# Reshaping a nanobody against a Haemonchus lipid-binding protein

A tryptophan, the only one in the target sequence, sat among helical methionines and a tyrosine at the site studied here on fatty-acid and retinol-binding protein 1 from Haemonchus. The binder was a nanobody, numbered sequentially along its chain. Every structure described, and every gain, loss or tie, was estimated by computation and not measured.

Target: MAAIKEKSPELAAKVEQHYQMLMDKIKKLPPPAETFIMELWQTVRKTYTEAISGHKPTPDQLKAKGEQIISKYDALPESAKGDLEKNFPYITKMLKDKDLPAKLAALPLN

Starting nanobody: QVQLVESGGGLVQAGGSLRLSCAASGFTVSDHRMHWYRQAPGKEREWVAAIDAGDGKLHYADSVKGRFTISRDNAKNTVYLQMNSLKPEDTAVYYCNVQFYYPLLDFEQYWGQGTQVTVSA

That tryptophan, the target's Trp41, joined Tyr19, Leu22, Met23 and Met38 around Leu105 of the nanobody's CDR3 loop. Farther along, the binder's Arg33 and Tyr101 met the target's Glu34, while its His35, Trp47, Ala50 and His59 gathered around the target's Pro31. Each variant was compared with the working design, the best found up to that point, and all replacements were in the nanobody.

## CDR3 along the target's helices

Asp106Thr was predicted to be helpful. The aspartate had only grazed the target's Arg45, whereas threonine formed a hydrogen bond with it. A well-placed hydroxyl may have suited this spot better than a loosely engaged negative charge. Thr106 entered the working design.

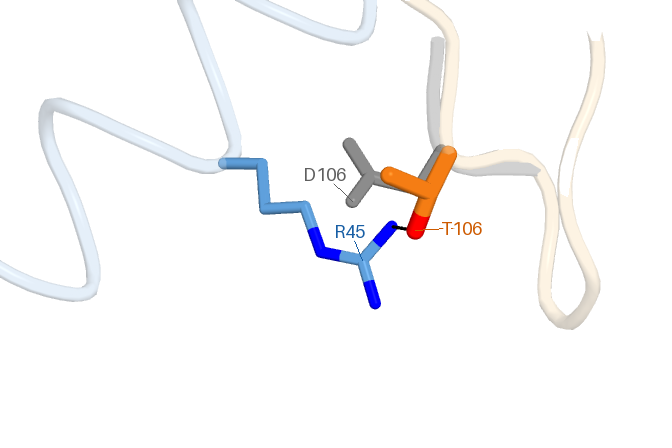
Asp106Thr beside the target's Arg45, with the old side chain in gray, the new one in orange and target residues in blue. Here and below, any dashes link polar atoms that lie close in one sampled model; a bond that most other predictions lack is treated as absent in the text.

Tyr101Arg with Phe107His ranked worse and was dropped. Arginine made a salt bridge to the target's Glu34 but gave up the tyrosine's contact with Met23 and Lys27. Histidine still reached Met38 but no longer lay against Glu39 or Gln42. The new charge pair apparently could not make up for the lost packing.

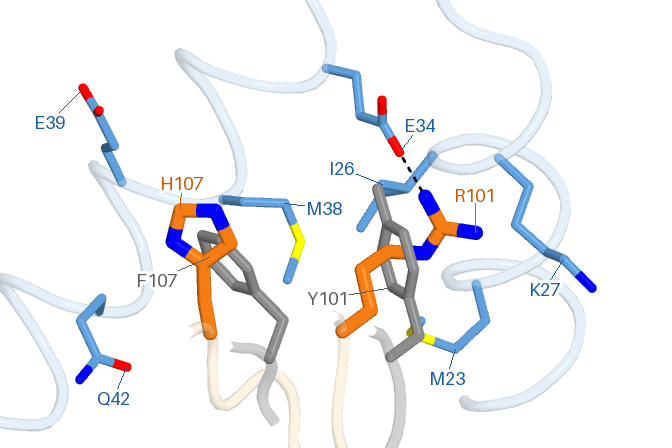
Tyr101Arg and Phe107His near the target's Met23, Lys27, Glu34, Met38 and Gln42.

Leu104Met was predicted to be harmless, though no gain, so leucine stayed. Methionine lost touch with the target's Met1 while keeping the contact with Tyr19 and the backbone hydrogen bond to Arg45. The Met1 contact therefore seemed to matter little.

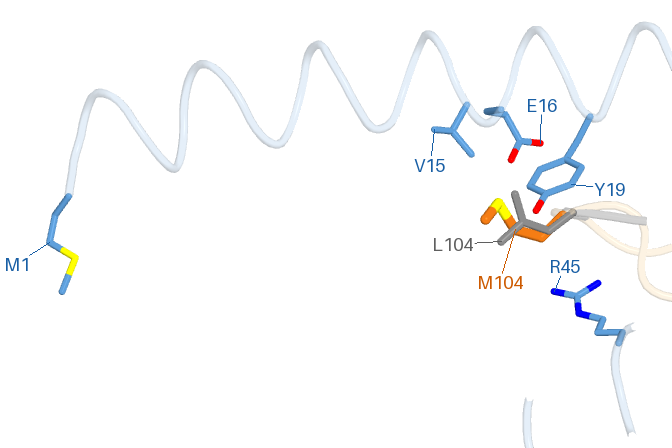
Leu104Met with the target's Met1, Glu16, Tyr19 and Arg45.

Together, Gln99Arg and Phe107Trp were predicted to improve binding. Arginine preserved the glutamine's hydrogen bond to the target's Thr35 and added a salt bridge to Glu34. Tryptophan left Glu39 but rested on Met38 and Gln42, hydrogen-bonding to the latter. Either replacement could have supplied the gain, which came even though the binder's Tyr37 and Thr106 lost their hydrogen bonds. Both were carried forward.

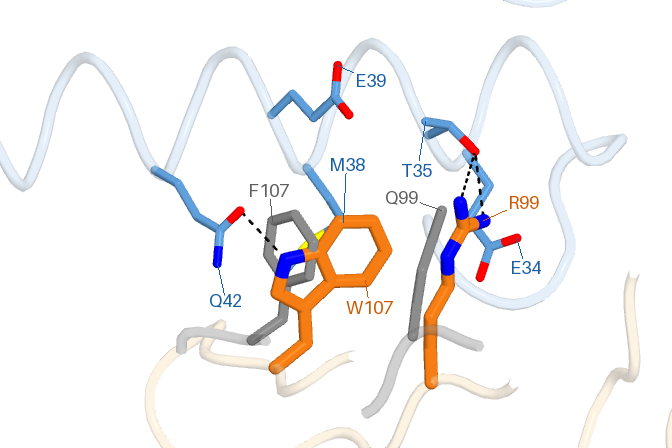
Gln99Arg and Phe107Trp facing the target's Glu34, Thr35, Met38, Glu39 and Gln42.

## The proline loop and the helices flanking it

Arg33Val combined with Tyr101Gly ranked far worse, and the nanobody could not be placed reliably on the target. In the working design, Arg33 of CDR1 hydrogen-bonded to the backbone of the target's Leu29, lay against Pro31 and paired with Glu34. Tyr101 spanned Met23, Lys27 and Met38 and also bonded to Glu34. Neither valine nor glycine has the reach or polar side chain for such work.

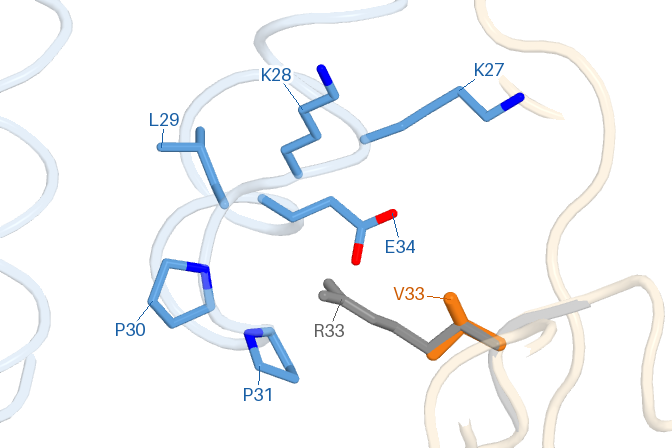
Arg33Val laid onto the earlier design's pose, near the target's Leu29, Pro31 and Glu34.

Pairing Ala50Val in CDR2 with Leu104Phe was expected to hurt. Valine still touched the target's Pro31, but the binder's His59 no longer did. Phenylalanine added contact with Glu16 while losing the backbone hydrogen bond to Arg45. Extra bulk at either position may have shifted the fit, and neither replacement was kept.

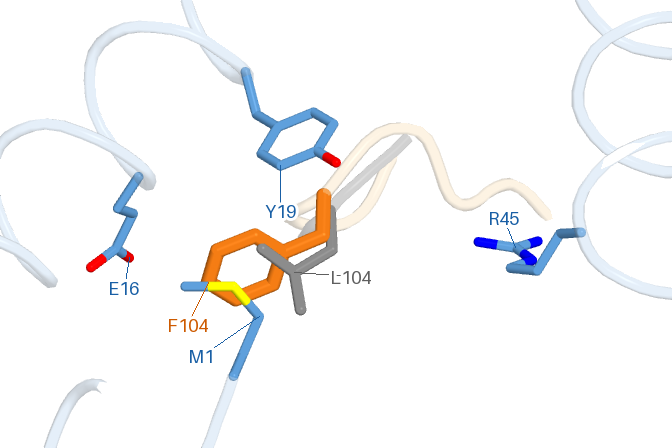
Leu104Phe among the target's Met1, Glu16, Tyr19 and Arg45.

The variant carrying Arg33Leu and Trp107His was predicted to be very harmful. It gave no trustworthy model of the complex, so its contacts were unknown. Leucine could not have reproduced the arginine's polar bonds, and histidine offered a smaller ring to the target's Met38 and Gln42.

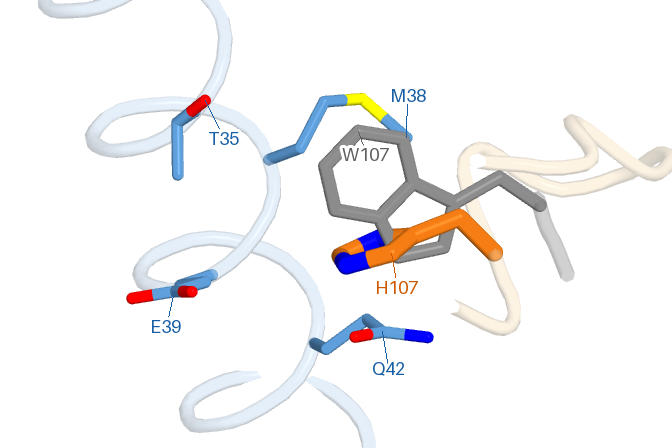
Trp107His with the target's Thr35, Met38, Glu39 and Gln42.

Arg33Lys and Arg99Lys, made together, ranked worse. Both positions stayed positive, yet Lys33 merely brushed the target's Pro31, Lys99 scarcely reached Glu34 and Thr35, and the salt bridges disappeared. The binder's Ala50 and His59 also came away from Pro31. Charge alone seemed insufficient, perhaps because arginine's flat guanidinium group can donate hydrogen bonds over a wider span than lysine's amine.

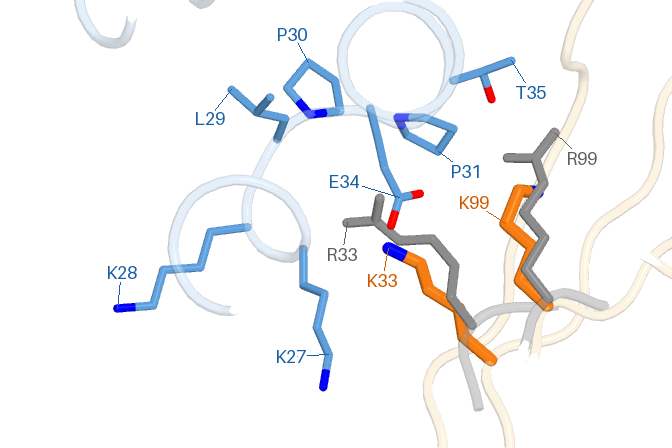
Arg33Lys and Arg99Lys near the target's Leu29, Pro31, Glu34 and Thr35.

## The hydrophobic patch and its borders

Tyr101His with Leu105His was predicted to impair binding severely. Of the tyrosine's partners on the target, His101 retained only Met23. His105 still touched Tyr19 and Trp41 but lost Leu22 and Met23, and its backbone bonded to Tyr19 instead of Trp41 and Arg45. Polar imidazole rings were probably poor substitutes on so greasy a surface.

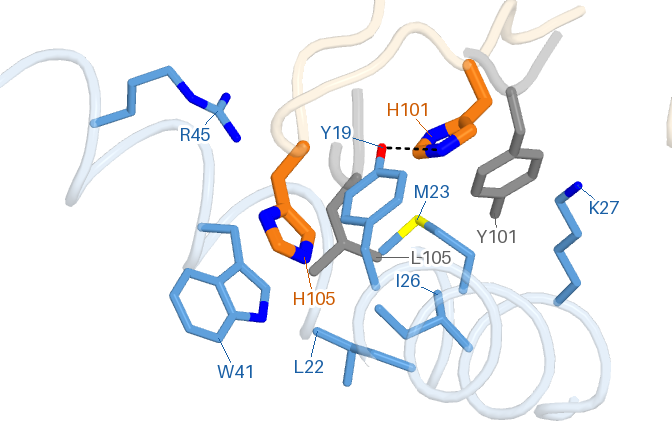
Tyr101His and Leu105His among the target's Tyr19, Leu22, Met23, Lys27 and Trp41.

A variant with Arg33Tyr and Tyr102Arg ranked much worse. Tyr33 stayed against the target's Pro31 but made neither the bond to Leu29 nor the salt bridge to Glu34. Position 102 only skimmed Met23 with either side chain, which made the loss of Arg33 the likelier cause.

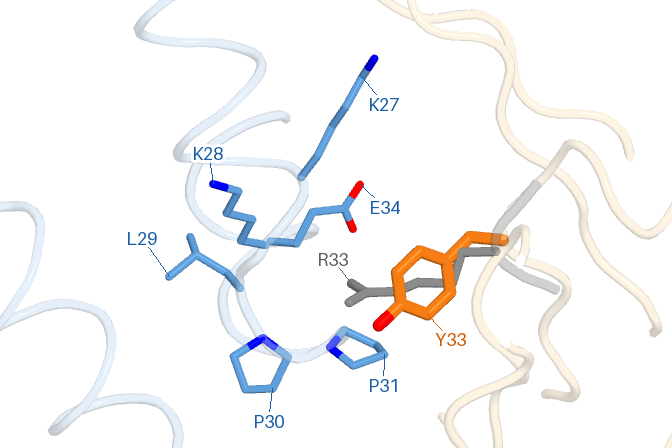
Arg33Tyr beside the target's Leu29, Pro31 and Glu34.

Leu104Gly ranked about level with the working design and was not adopted. Removing the side chain ended the contacts with the target's Met1 and Tyr19, and the backbone hydrogen bond moved from Arg45 to Glu16. As the methionine variant had suggested, the leucine side chain appeared dispensable here.

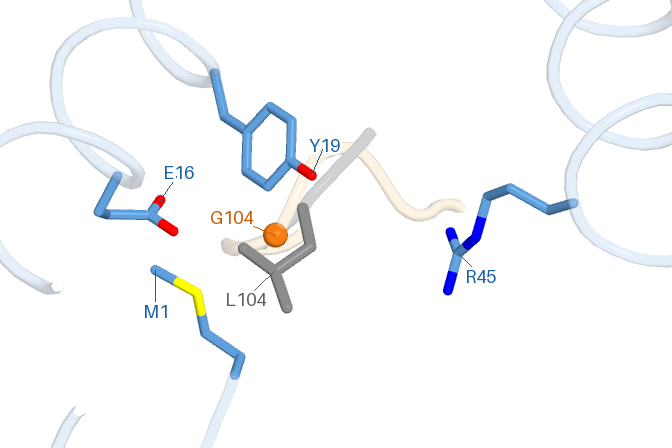
Leu104Gly with the target's Met1, Glu16, Tyr19 and Arg45.

Tyr101Trp alongside Leu105His was expected to hurt badly. Tryptophan covered the tyrosine's nonpolar contacts and extended to the target's Ile26, but lacked the hydrogen bond to Glu34. His105 was left with just a backbone bond to Tyr19, without any of the leucine's packing. A broader ring at 101 evidently did not offset these losses.

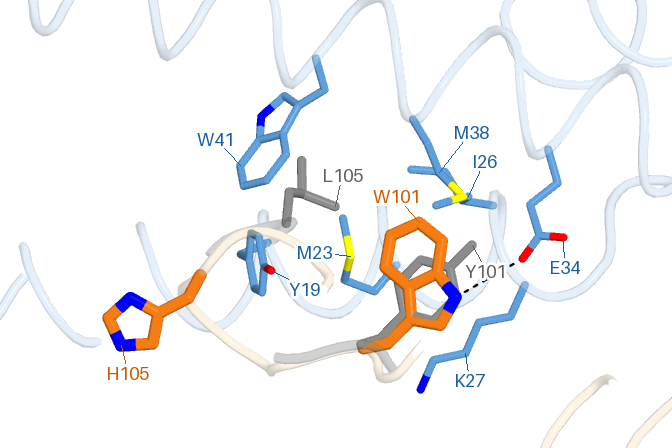
Tyr101Trp and Leu105His near the target's Tyr19, Met23, Ile26, Glu34 and Trp41.

## CDR1 beside the target's Pro31

On its own, Arg33Ile was predicted to be very harmful, and no dependable binding pose emerged. Because nothing else changed, this variant tied the damage to position 33. A branched hydrocarbon could neither bond to the backbone of the target's Leu29 nor balance the charge of Glu34, which plausibly explained the result.

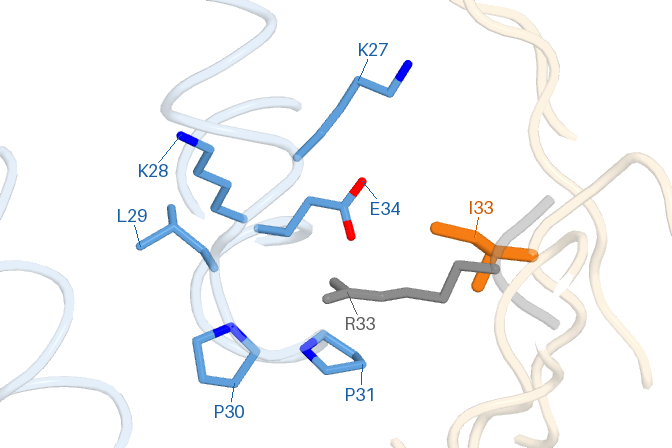
Arg33Ile near the target's Leu29, Pro31 and Glu34.

Arg33Trp plus His35Gln also ranked far worse, again leaving the nanobody's position uncertain. Both original residues had touched the target's Pro31. Aromatic rings often stack well on proline, but tryptophan lacked the arginine's charge, and the effect of glutamine could not be separated out.

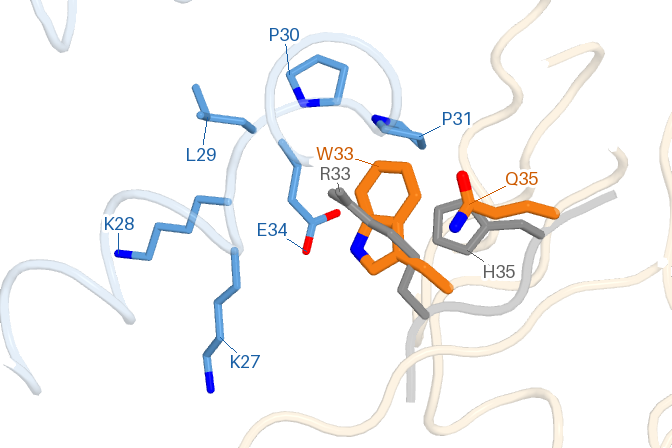
Arg33Trp and His35Gln around the target's Pro31, with Leu29 and Glu34 nearby.

## The CDR3 tip and the region around the target's Glu34

Leu105Ala was predicted to impair binding. Alanine remained near the target's Tyr19, Met23 and Trp41, but fell short of Leu22 and lost the backbone bond to Arg45. A methyl group probably filled too little of this hydrophobic patch, so leucine was retained.

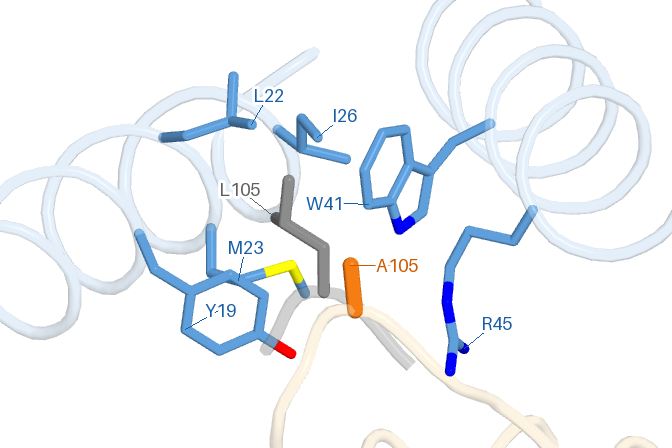
Leu105Ala among the target's Tyr19, Leu22, Met23, Trp41 and Arg45.

Tyr102Arg with Leu104Gly ranked better, and both joined the working design. Gly104 gave up the leucine's packing but hydrogen-bonded through its backbone to the target's Glu16 as well as Arg45. Arg102, like the tyrosine, hardly met Met23. Elsewhere, the binder's Trp107 gained contact with Glu34 and Thr35, while Arg99 lost its salt bridge. Glycine alone had been neutral, so the gain seemed to need Arg102, whose own contacts did not explain it.

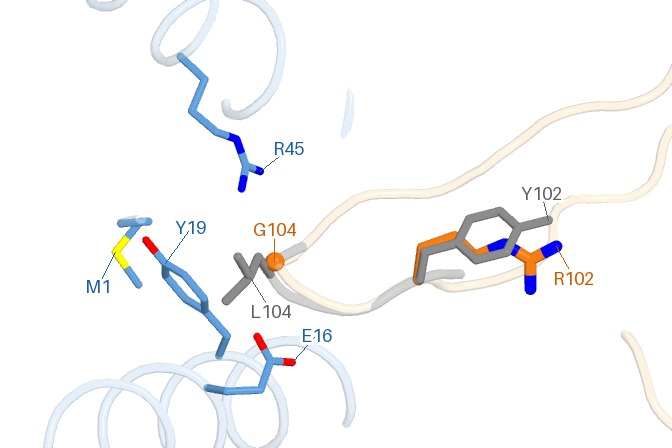
Leu104Gly and Tyr102Arg with the target's Met1, Glu16, Tyr19 and Arg45.

Arg33Lys, this time alone, was expected to hurt greatly. Lysine kept the salt bridge to the target's Glu34, and the binder's Arg99 regained its own. However, the hydrogen bond to the target's backbone moved from Leu29 to Lys27, and both position 33 and the binder's Ala50 lost contact with Pro31. This suggested that arginine's shape mattered as well as its charge.

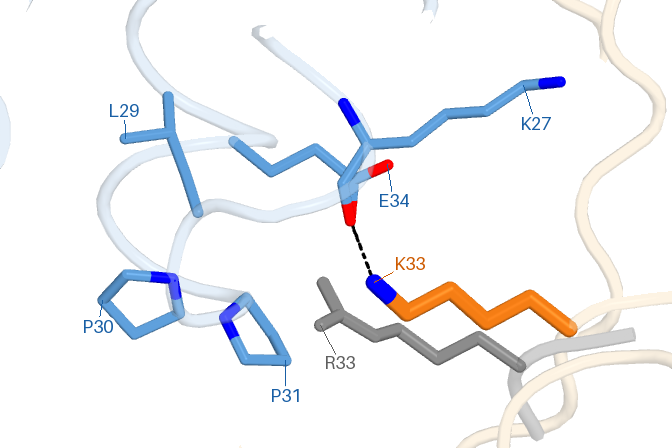
Arg33Lys beside the target's Lys27, Leu29, Pro31 and Glu34.

Tyr101Trp with Trp107Thr was predicted to be harmful and was set aside. Trp101 kept the hydrogen bond to the target's Glu34 and added contact with Ile26 and Met38. Thr107 still touched Met38 and bonded to Gln42, but no longer covered Glu34 or Thr35, and the binder's Gly104 lost its bond to Glu16. Shrinking position 107 may have cost more than the larger ring at 101 returned, though neither was tested alone.

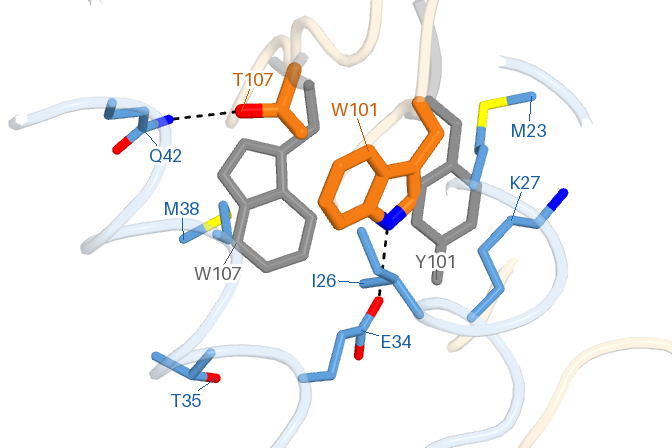
Tyr101Trp and Trp107Thr among the target's Met23, Ile26, Glu34, Thr35, Met38 and Gln42.

## The complete interface

The best design overall carried Gln99Arg, Tyr102Arg, Leu104Gly, Asp106Thr and Phe107Trp, all in CDR3. It ranked far better than the starting nanobody, and its interface was modelled with confidence.

Final nanobody: QVQLVESGGGLVQAGGSLRLSCAASGFTVSDHRMHWYRQAPGKEREWVAAIDAGDGKLHYADSVKGRFTISRDNAKNTVYLQMNSLKPEDTAVYYCNVRFYRPGLTWEQYWGQGTQVTVSA

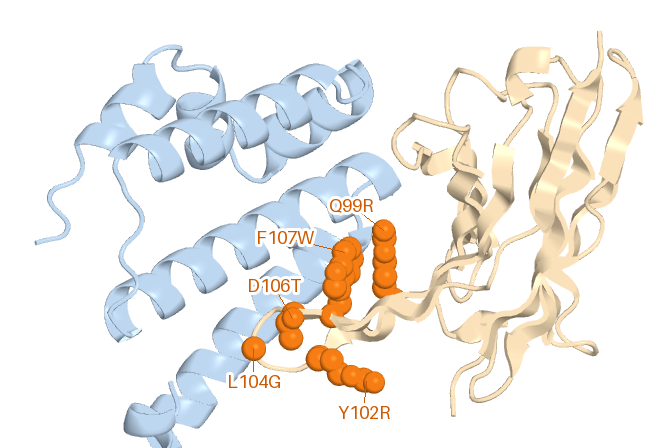
The whole final complex, with the target in pale blue, the binder in pale orange and side chains that differ from the start as orange spheres.

The predictions favored, above all, arginine at binder position 33, where it joined the target's Leu29 backbone, Pro31 and Glu34. Every variant that replaced it ranked lower, even with lysine. The binder's His35, Trp47, Ala50 and His59 completed the surface around Pro31. Position 105 was best served by leucine, nonpolar and long enough to reach the target's Leu22 amid Tyr19, Met23 and Trp41. Tyrosine suited 101, offering a ring to Met23 and Lys27 and a hydrogen bond to Glu34, although it was only ever replaced in combination.

Arginine at 99, bonded to the target's Thr35, and tryptophan at 107, over Met38, were favored as a pair. Position 104 needed no side chain, and glycine there was favored when accompanied by Arg102. Threonine was preferred to aspartate at 106, though its bond to the target's Arg45 did not persist. The predictions argued against any substitute tried for Arg33, against a small or polar residue at 105, and against combinations that shrank the aromatic rings at 101 or 107.